# Substitutions in a minibinder against RatA

Target, the ribosome association toxin RatA from a Myxococcales bacterium: MQIEADAVIPFPRDSVFRTYRDDLPALIEFLPHVRRIEALGREESSSRIQTLYTWHGGGDIPIPVQRGLGDNTFRWDERSVWDEDSWSSAWTIETRAFHDAVRCSGRHRFIALGQRTRLEIEGSMSFDLRAIKALPAFLAEGLATTVEQFVSRQITANLLSVSDAITRYLESRTQV

Starting minibinder, 63 residues: MTEQTADLDYRGPAGTNEGEILAALIEAALRSMPEYEEVDVTATVVRATRRYVDYRLRITIRR

The site was largely hydrophobic. The binder's helix lay against target loop residues A97 and F98 and target helix residues L143, T146, V147 and F150, while its strands covered the target loop bearing L135, P136, F138 and L139. All structures and binding effects here were model predictions, and experiments might disagree.

## Mutant 1

The starting design received E to L at position 20, A to W at 28 and R to I at 63. Helix residue A28 had rested against target F150, while E20 and R63 only grazed the target. Computed binding went down sharply, and no reliable pose emerged. Tryptophan may have been too bulky for this helix face.

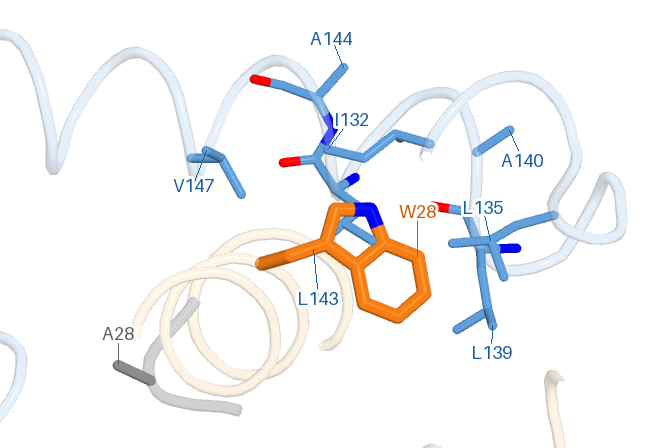
A to W at position 28, overlaid on the earlier pose, with the old side chain gray, the new one orange and target residues, including L143 and V147, blue. Here and below, any dashes link polar atoms that lie close in one sampled model; the description keeps to bonds found in a majority of the models.

## Mutant 2

The substitutions were T to L at loop position 16, which had no steady partner, and E to Q at helix position 27, which had a salt bridge to target R67. The mutant was superior by the score and became the current lead. L16 met target R96, and binder N17 and I21 gained target T73, perhaps outweighing the loss of the bridge and of contacts with target H99.

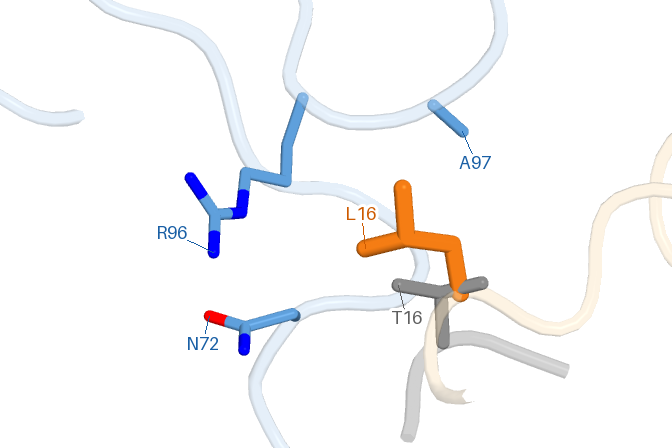
T to L at position 16, with target N72, R96 and A97.

## Mutant 3

Next came N to D at position 17, E to M at 20 and M to Q at 33. In the binder's loops, N17 had hydrogen-bonded to target L69 and T73, and M33 had touched target T146; E20 had no partner. The set was predicted to stabilize the complex and was carried forward. D17 lay against L69, Q33 kept T146 and M20 stayed free, leaving the gain unexplained.

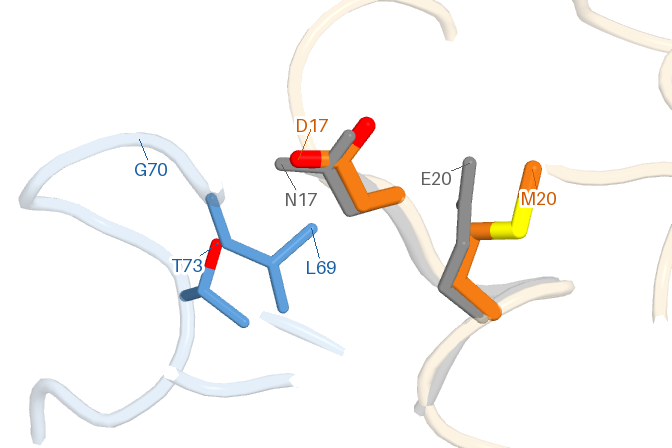
N to D at position 17 and E to M at 20, with target L69 and T73.

## Mutant 4

This mutant combined Q to R at position 4, D to P at 17 and E to D at 18. Q4 had touched target F138, and D17 target L69. Helix residue E18 had contacted target A97 and F98, hydrogen-bonding to the latter's backbone. The result was far inferior by the score, with no dependable placement. The shorter aspartate possibly could not reach that backbone.

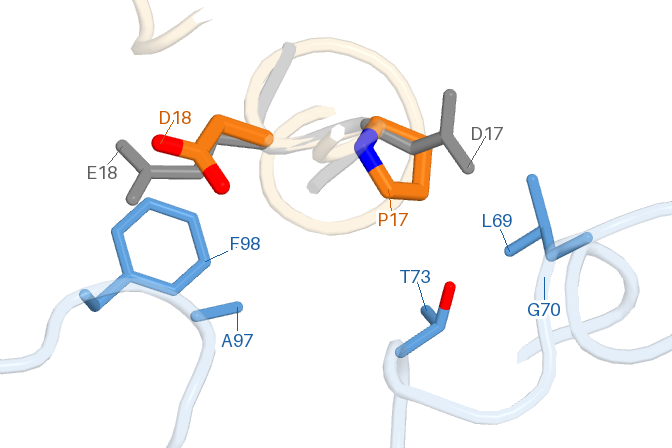
E to D at position 18 and D to P at 17, overlaid on the earlier pose, with target L69, A97 and F98.

## Mutant 5

D to I at position 7 accompanied I to M at 26 and R to N at 63. Helix residue I26 had sat against target L143; D7 and R63 had brushed target L135 and F138. Computed binding went down. M26 kept L143 and only the faint contact at 63 disappeared, so the cause was unclear.

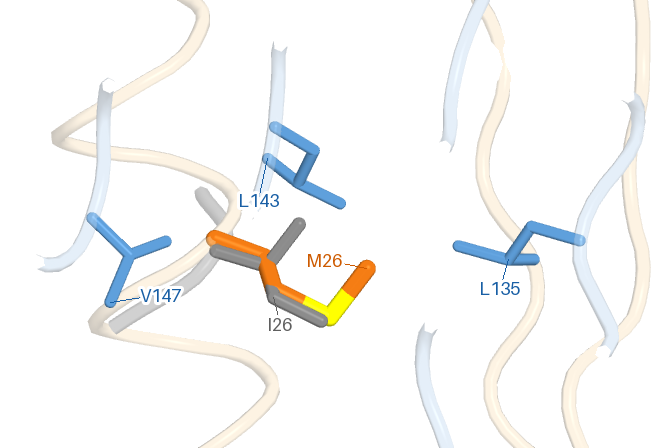
I to M at position 26, with target L135, L143 and V147.

## Mutant 6

The current lead received L to I at position 22, I to D at 26 and R to E at 63. Helix residue L22 had touched target F98 and L129, I26 target L143, and R63, faintly, target F138. These substitutions were predicted to destabilize the complex greatly, leaving its geometry uncertain. Placing a carboxylate against L143 was a plausible cost.

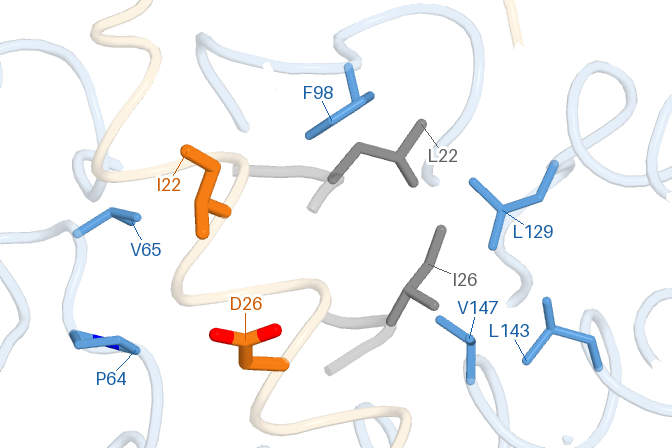
L to I at position 22 and I to D at 26, overlaid on the earlier pose, with target F98, L129 and L143.

## Mutant 7

L to A at helix position 25 was paired with Q to N at 33. The old residues had contacted target F127 and T146, respectively. Computed binding fell steeply, and the binder could not be placed reliably. Both side chains became shorter, and alanine may have left a hydrophobic gap beside F127.

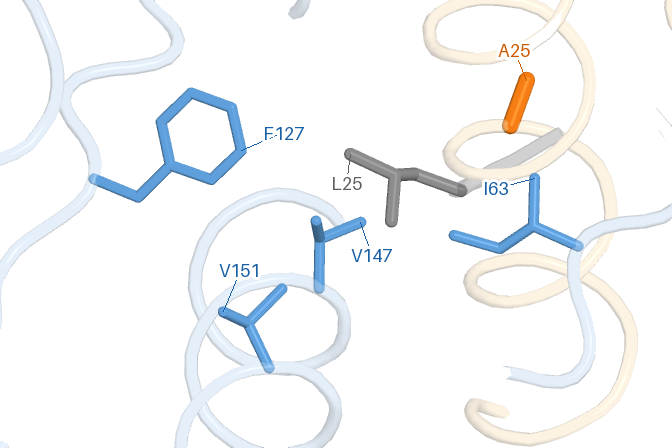
L to A at position 25, overlaid on the earlier pose, with target F127, V147 and V151.

## Mutant 8

The substitutions were A to G at position 6, L to I at 16 and A to L at 29. A6 had touched target P136, L16 target R96, and helix residue A29 target T146, V147 and F150. Computed binding was essentially unchanged, and the current lead stayed. The binder shifted, however, putting L29 against target F98, H99 and I132, perhaps because leucine did not fit the original spot.

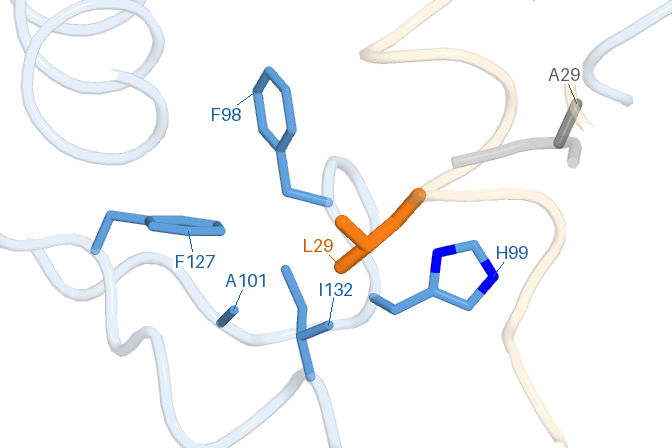
A to L at position 29, with the old binder overlaid on the new pose beside target F98, H99 and I132.

## Mutant 9

Here D to Q at position 17 joined M to Y at 20 and I to V at 59. D17 had touched target L69, M20 nothing steadily, and strand residue I59 target L135 and L139. The mutant was about level by the score and was not kept. V59 lost L135 while binder A6 and L8 gained target loop contacts, possibly an even trade.

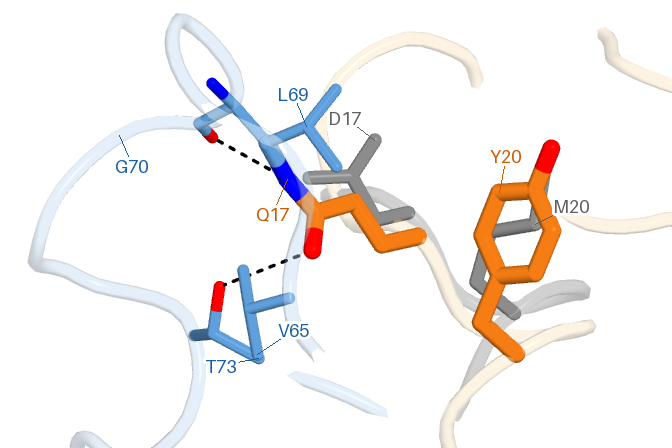
D to Q at position 17 and M to Y at 20, with target V65, L69 and T73.

## Mutant 10

E to M at position 18 came with Q to Y at 33. E18 had hydrogen-bonded to the target F98 backbone, and Q33 had touched target T146. The pair was predicted to destabilize the complex severely, and no trustworthy pose remained. Methionine probably could not replace the carboxylate's hydrogen bond, though tyrosine may have contributed.

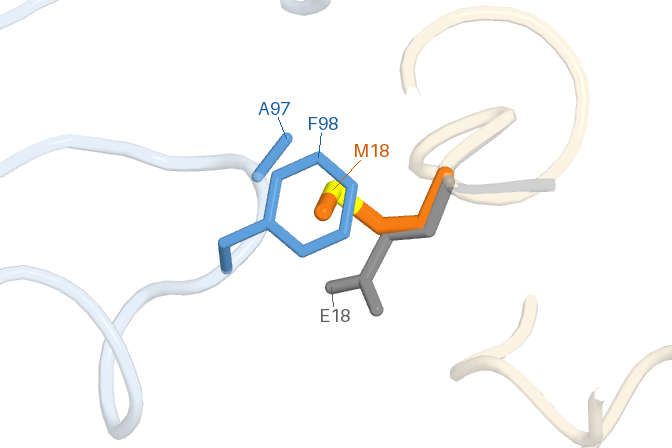
E to M at position 18, overlaid on the earlier pose, with target A97 and F98.

## Mutant 11

This mutant carried L to K at position 8, A to S at 28 and I to V at 61. Strand residue L8 had contacted target A131 and L135, A28 target F150, and I61 target F138. It was far inferior by the score. The binder moved, with K8 against target G142 and L143, suggesting that a charge suited the original nonpolar patch poorly.

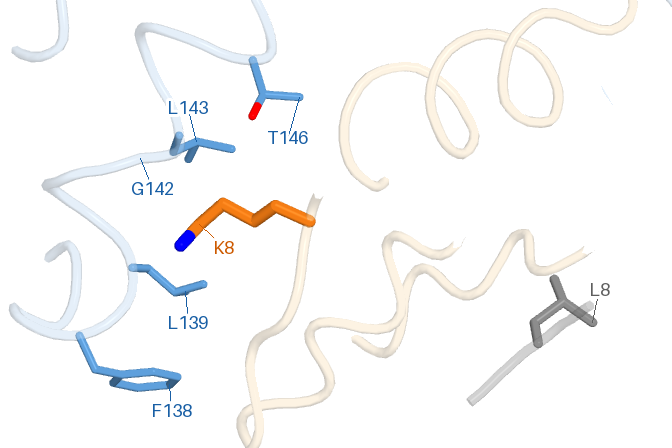
L to K at position 8, with the old binder overlaid on the new pose beside target G142 and L143.

## Mutant 12

E to L at position 18 and Q to D at 33 replaced the partners of target A97 and F98, and of target T146. Computed binding dropped heavily, with no well-defined arrangement. Leucine's side chain cannot accept a hydrogen bond from the F98 backbone, which likely mattered.

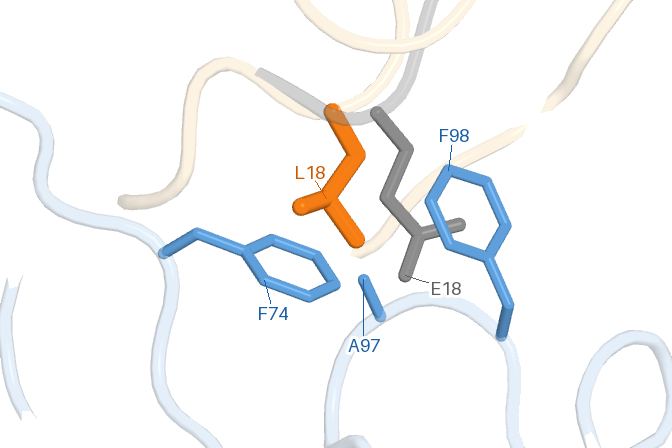
E to L at position 18, with target F74, A97 and F98.

## Mutant 13

The helix received I to M at position 21, L to F at 22 and A to T at 24. I21 had touched target T73, F74 and F98, L22 target F98 and L129, and A24 target V65. The mutant was inferior by the score. M21 added target A97 and F22 added target I132, but T24 lost its partner and binder I59 left target L135. The extra bulk may have disturbed the neighboring fit.

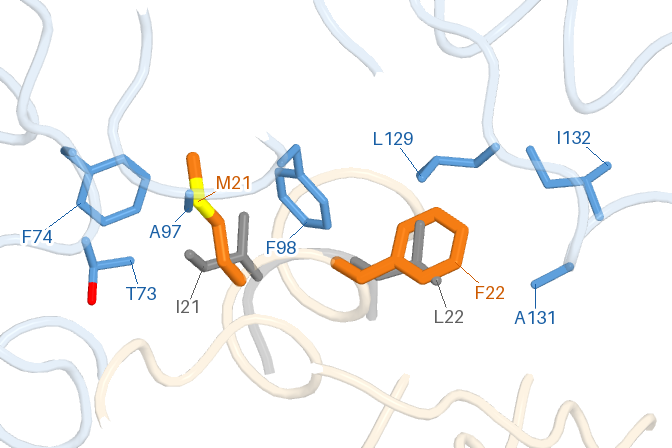
I to M at position 21 and L to F at 22, with target F74, F98, L129 and I132.

## Mutant 14

E to K at position 18 was combined with I to V at 26. E18 had engaged target A97 and F98, and I26 target L143. A large destabilization was predicted, and the pose was unresolved. Lysine removed a hydrogen-bond acceptor and reversed the charge, a likely penalty, although valine's share was unknown.

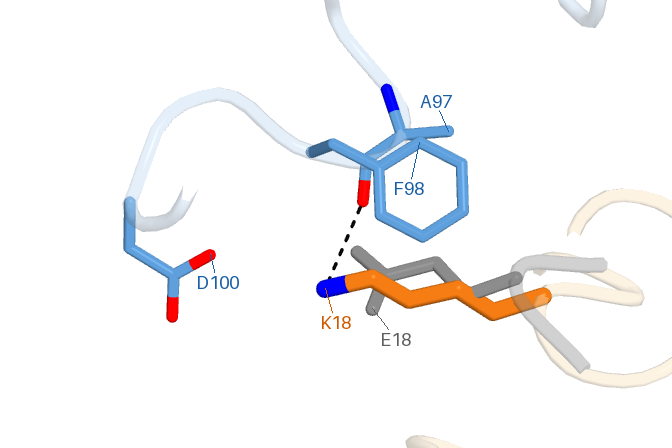
E to K at position 18, with target A97, F98 and D100.

## Mutant 15

The strands received D to E at position 9, T to R at 44 and I to V at 59. Only I59 had steady partners, target L135 and L139. Computed binding went up, making this the current lead. E9 formed a backbone-to-backbone hydrogen bond with target K133, V59 kept L139, and R44 stayed free. Binder A6 gained target F138, and L8 gained target I132 and P136. Mutant 9 had shown those packing gains without improving, so the new bond may have made the difference.

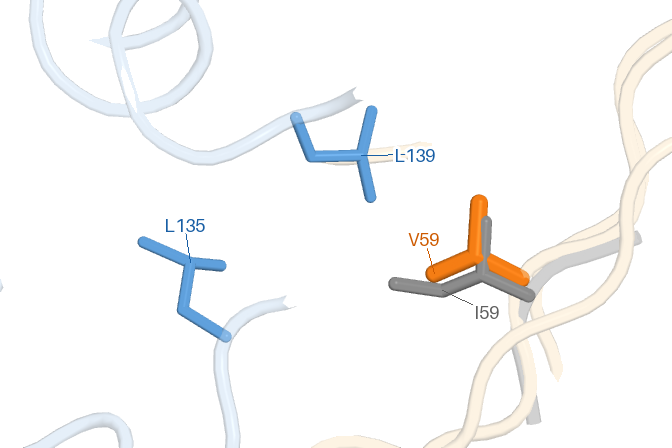
I to V at position 59, with target L135 and L139.

## Mutant 16

The substitutions were A to V at positions 24 and 29, and L to M at 30. A24 had grazed target I63 and P64, A29 had faced target T146, V147 and F150, and L30 had touched target L143. The mutant was far inferior by the score and lacked a credible pose. Branched valines may have weakened the helix or crowded the interface.

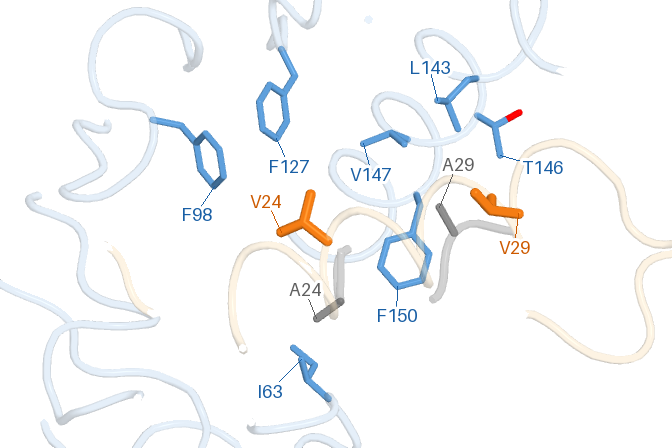
A to V at positions 24 and 29, overlaid on the earlier pose, with target I63, V147 and F150.

## Mutant 17

S to E at position 32 and Q to E at 33 altered the helix end and adjoining loop, which had contacted target F150 and T146. Computed binding went down. Both contacts persisted and E32 gained a salt bridge with target R153, but binder E9 lost its backbone bond and L8 lost target I132 and P136. Those distant losses perhaps outweighed the bridge.

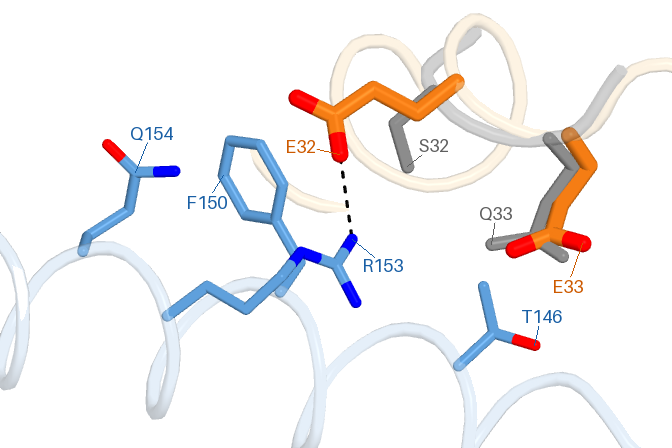
S to E at position 32 and Q to E at 33, with target T146, F150 and R153.

## Mutant 18

Q to N at position 4 came with E to L at 9 and D to S at 17. Q4 had touched target F138, E9 had bonded to target K133, and D17 had skimmed target G68. The set was predicted to destabilize the complex strongly. The K133 bond vanished, N4 scarcely reached F138, and binder A6 and L8 lost contacts, suggesting that the first strand had loosened.

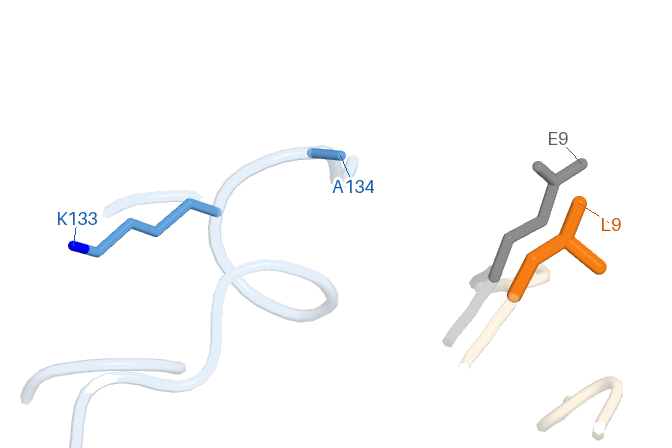
E to L at position 9, with target K133 and A134.

## Final design and what the predictions favored

Mutant 15 was the best overall, far superior to the start by the score, with a confidently predicted interface. It carried E9, L16, D17, M20, Q27, Q33, R44 and V59.

Final sequence: MTEQTADLEYRGPAGLDEGMILAALIQAALRSQPEYEEVDVTARVVRATRRYVDYRLRVTIRR

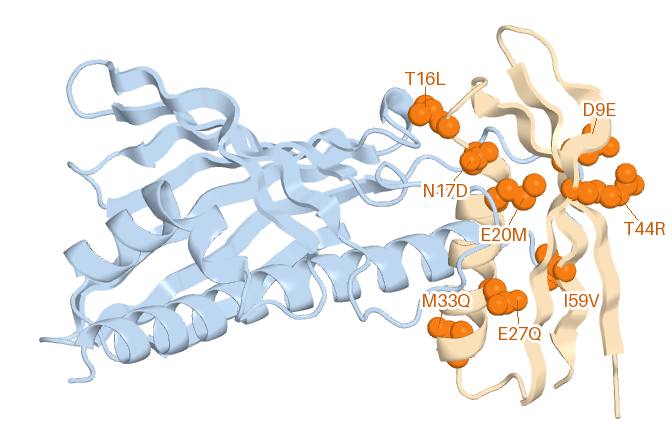
The final complex, with the target pale blue, the binder pale orange and side chains differing from the start as orange spheres.

Because substitutions always came in groups, preferences at single positions remained inferences. The predictions favored an aliphatic helix face on the binder: I21 and L22 on target F98, L25 on target F127, and I26 and L30 on target L143. Small A28, A29 and S32 suited the surface around target F150. At the edges, they favored E18 bonded to the target F98 backbone, L16 against target R96 and Q33 against target T146.

In the binder's strands, the favored arrangement put Q4 and nonpolar A6, L8, V59 and I61 against the target loop from I132 to L139, with the backbone of E9 paired to target K133.

The predictions disfavored every mutant that replaced E18, as well as those placing charge at binder positions 8 or 26, trimming L25, or introducing tryptophan at 28 or valines at 24 and 29. Extra contacts, even a salt bridge, brought no predicted benefit in mutants whose strands lost part of their hold on the target loop.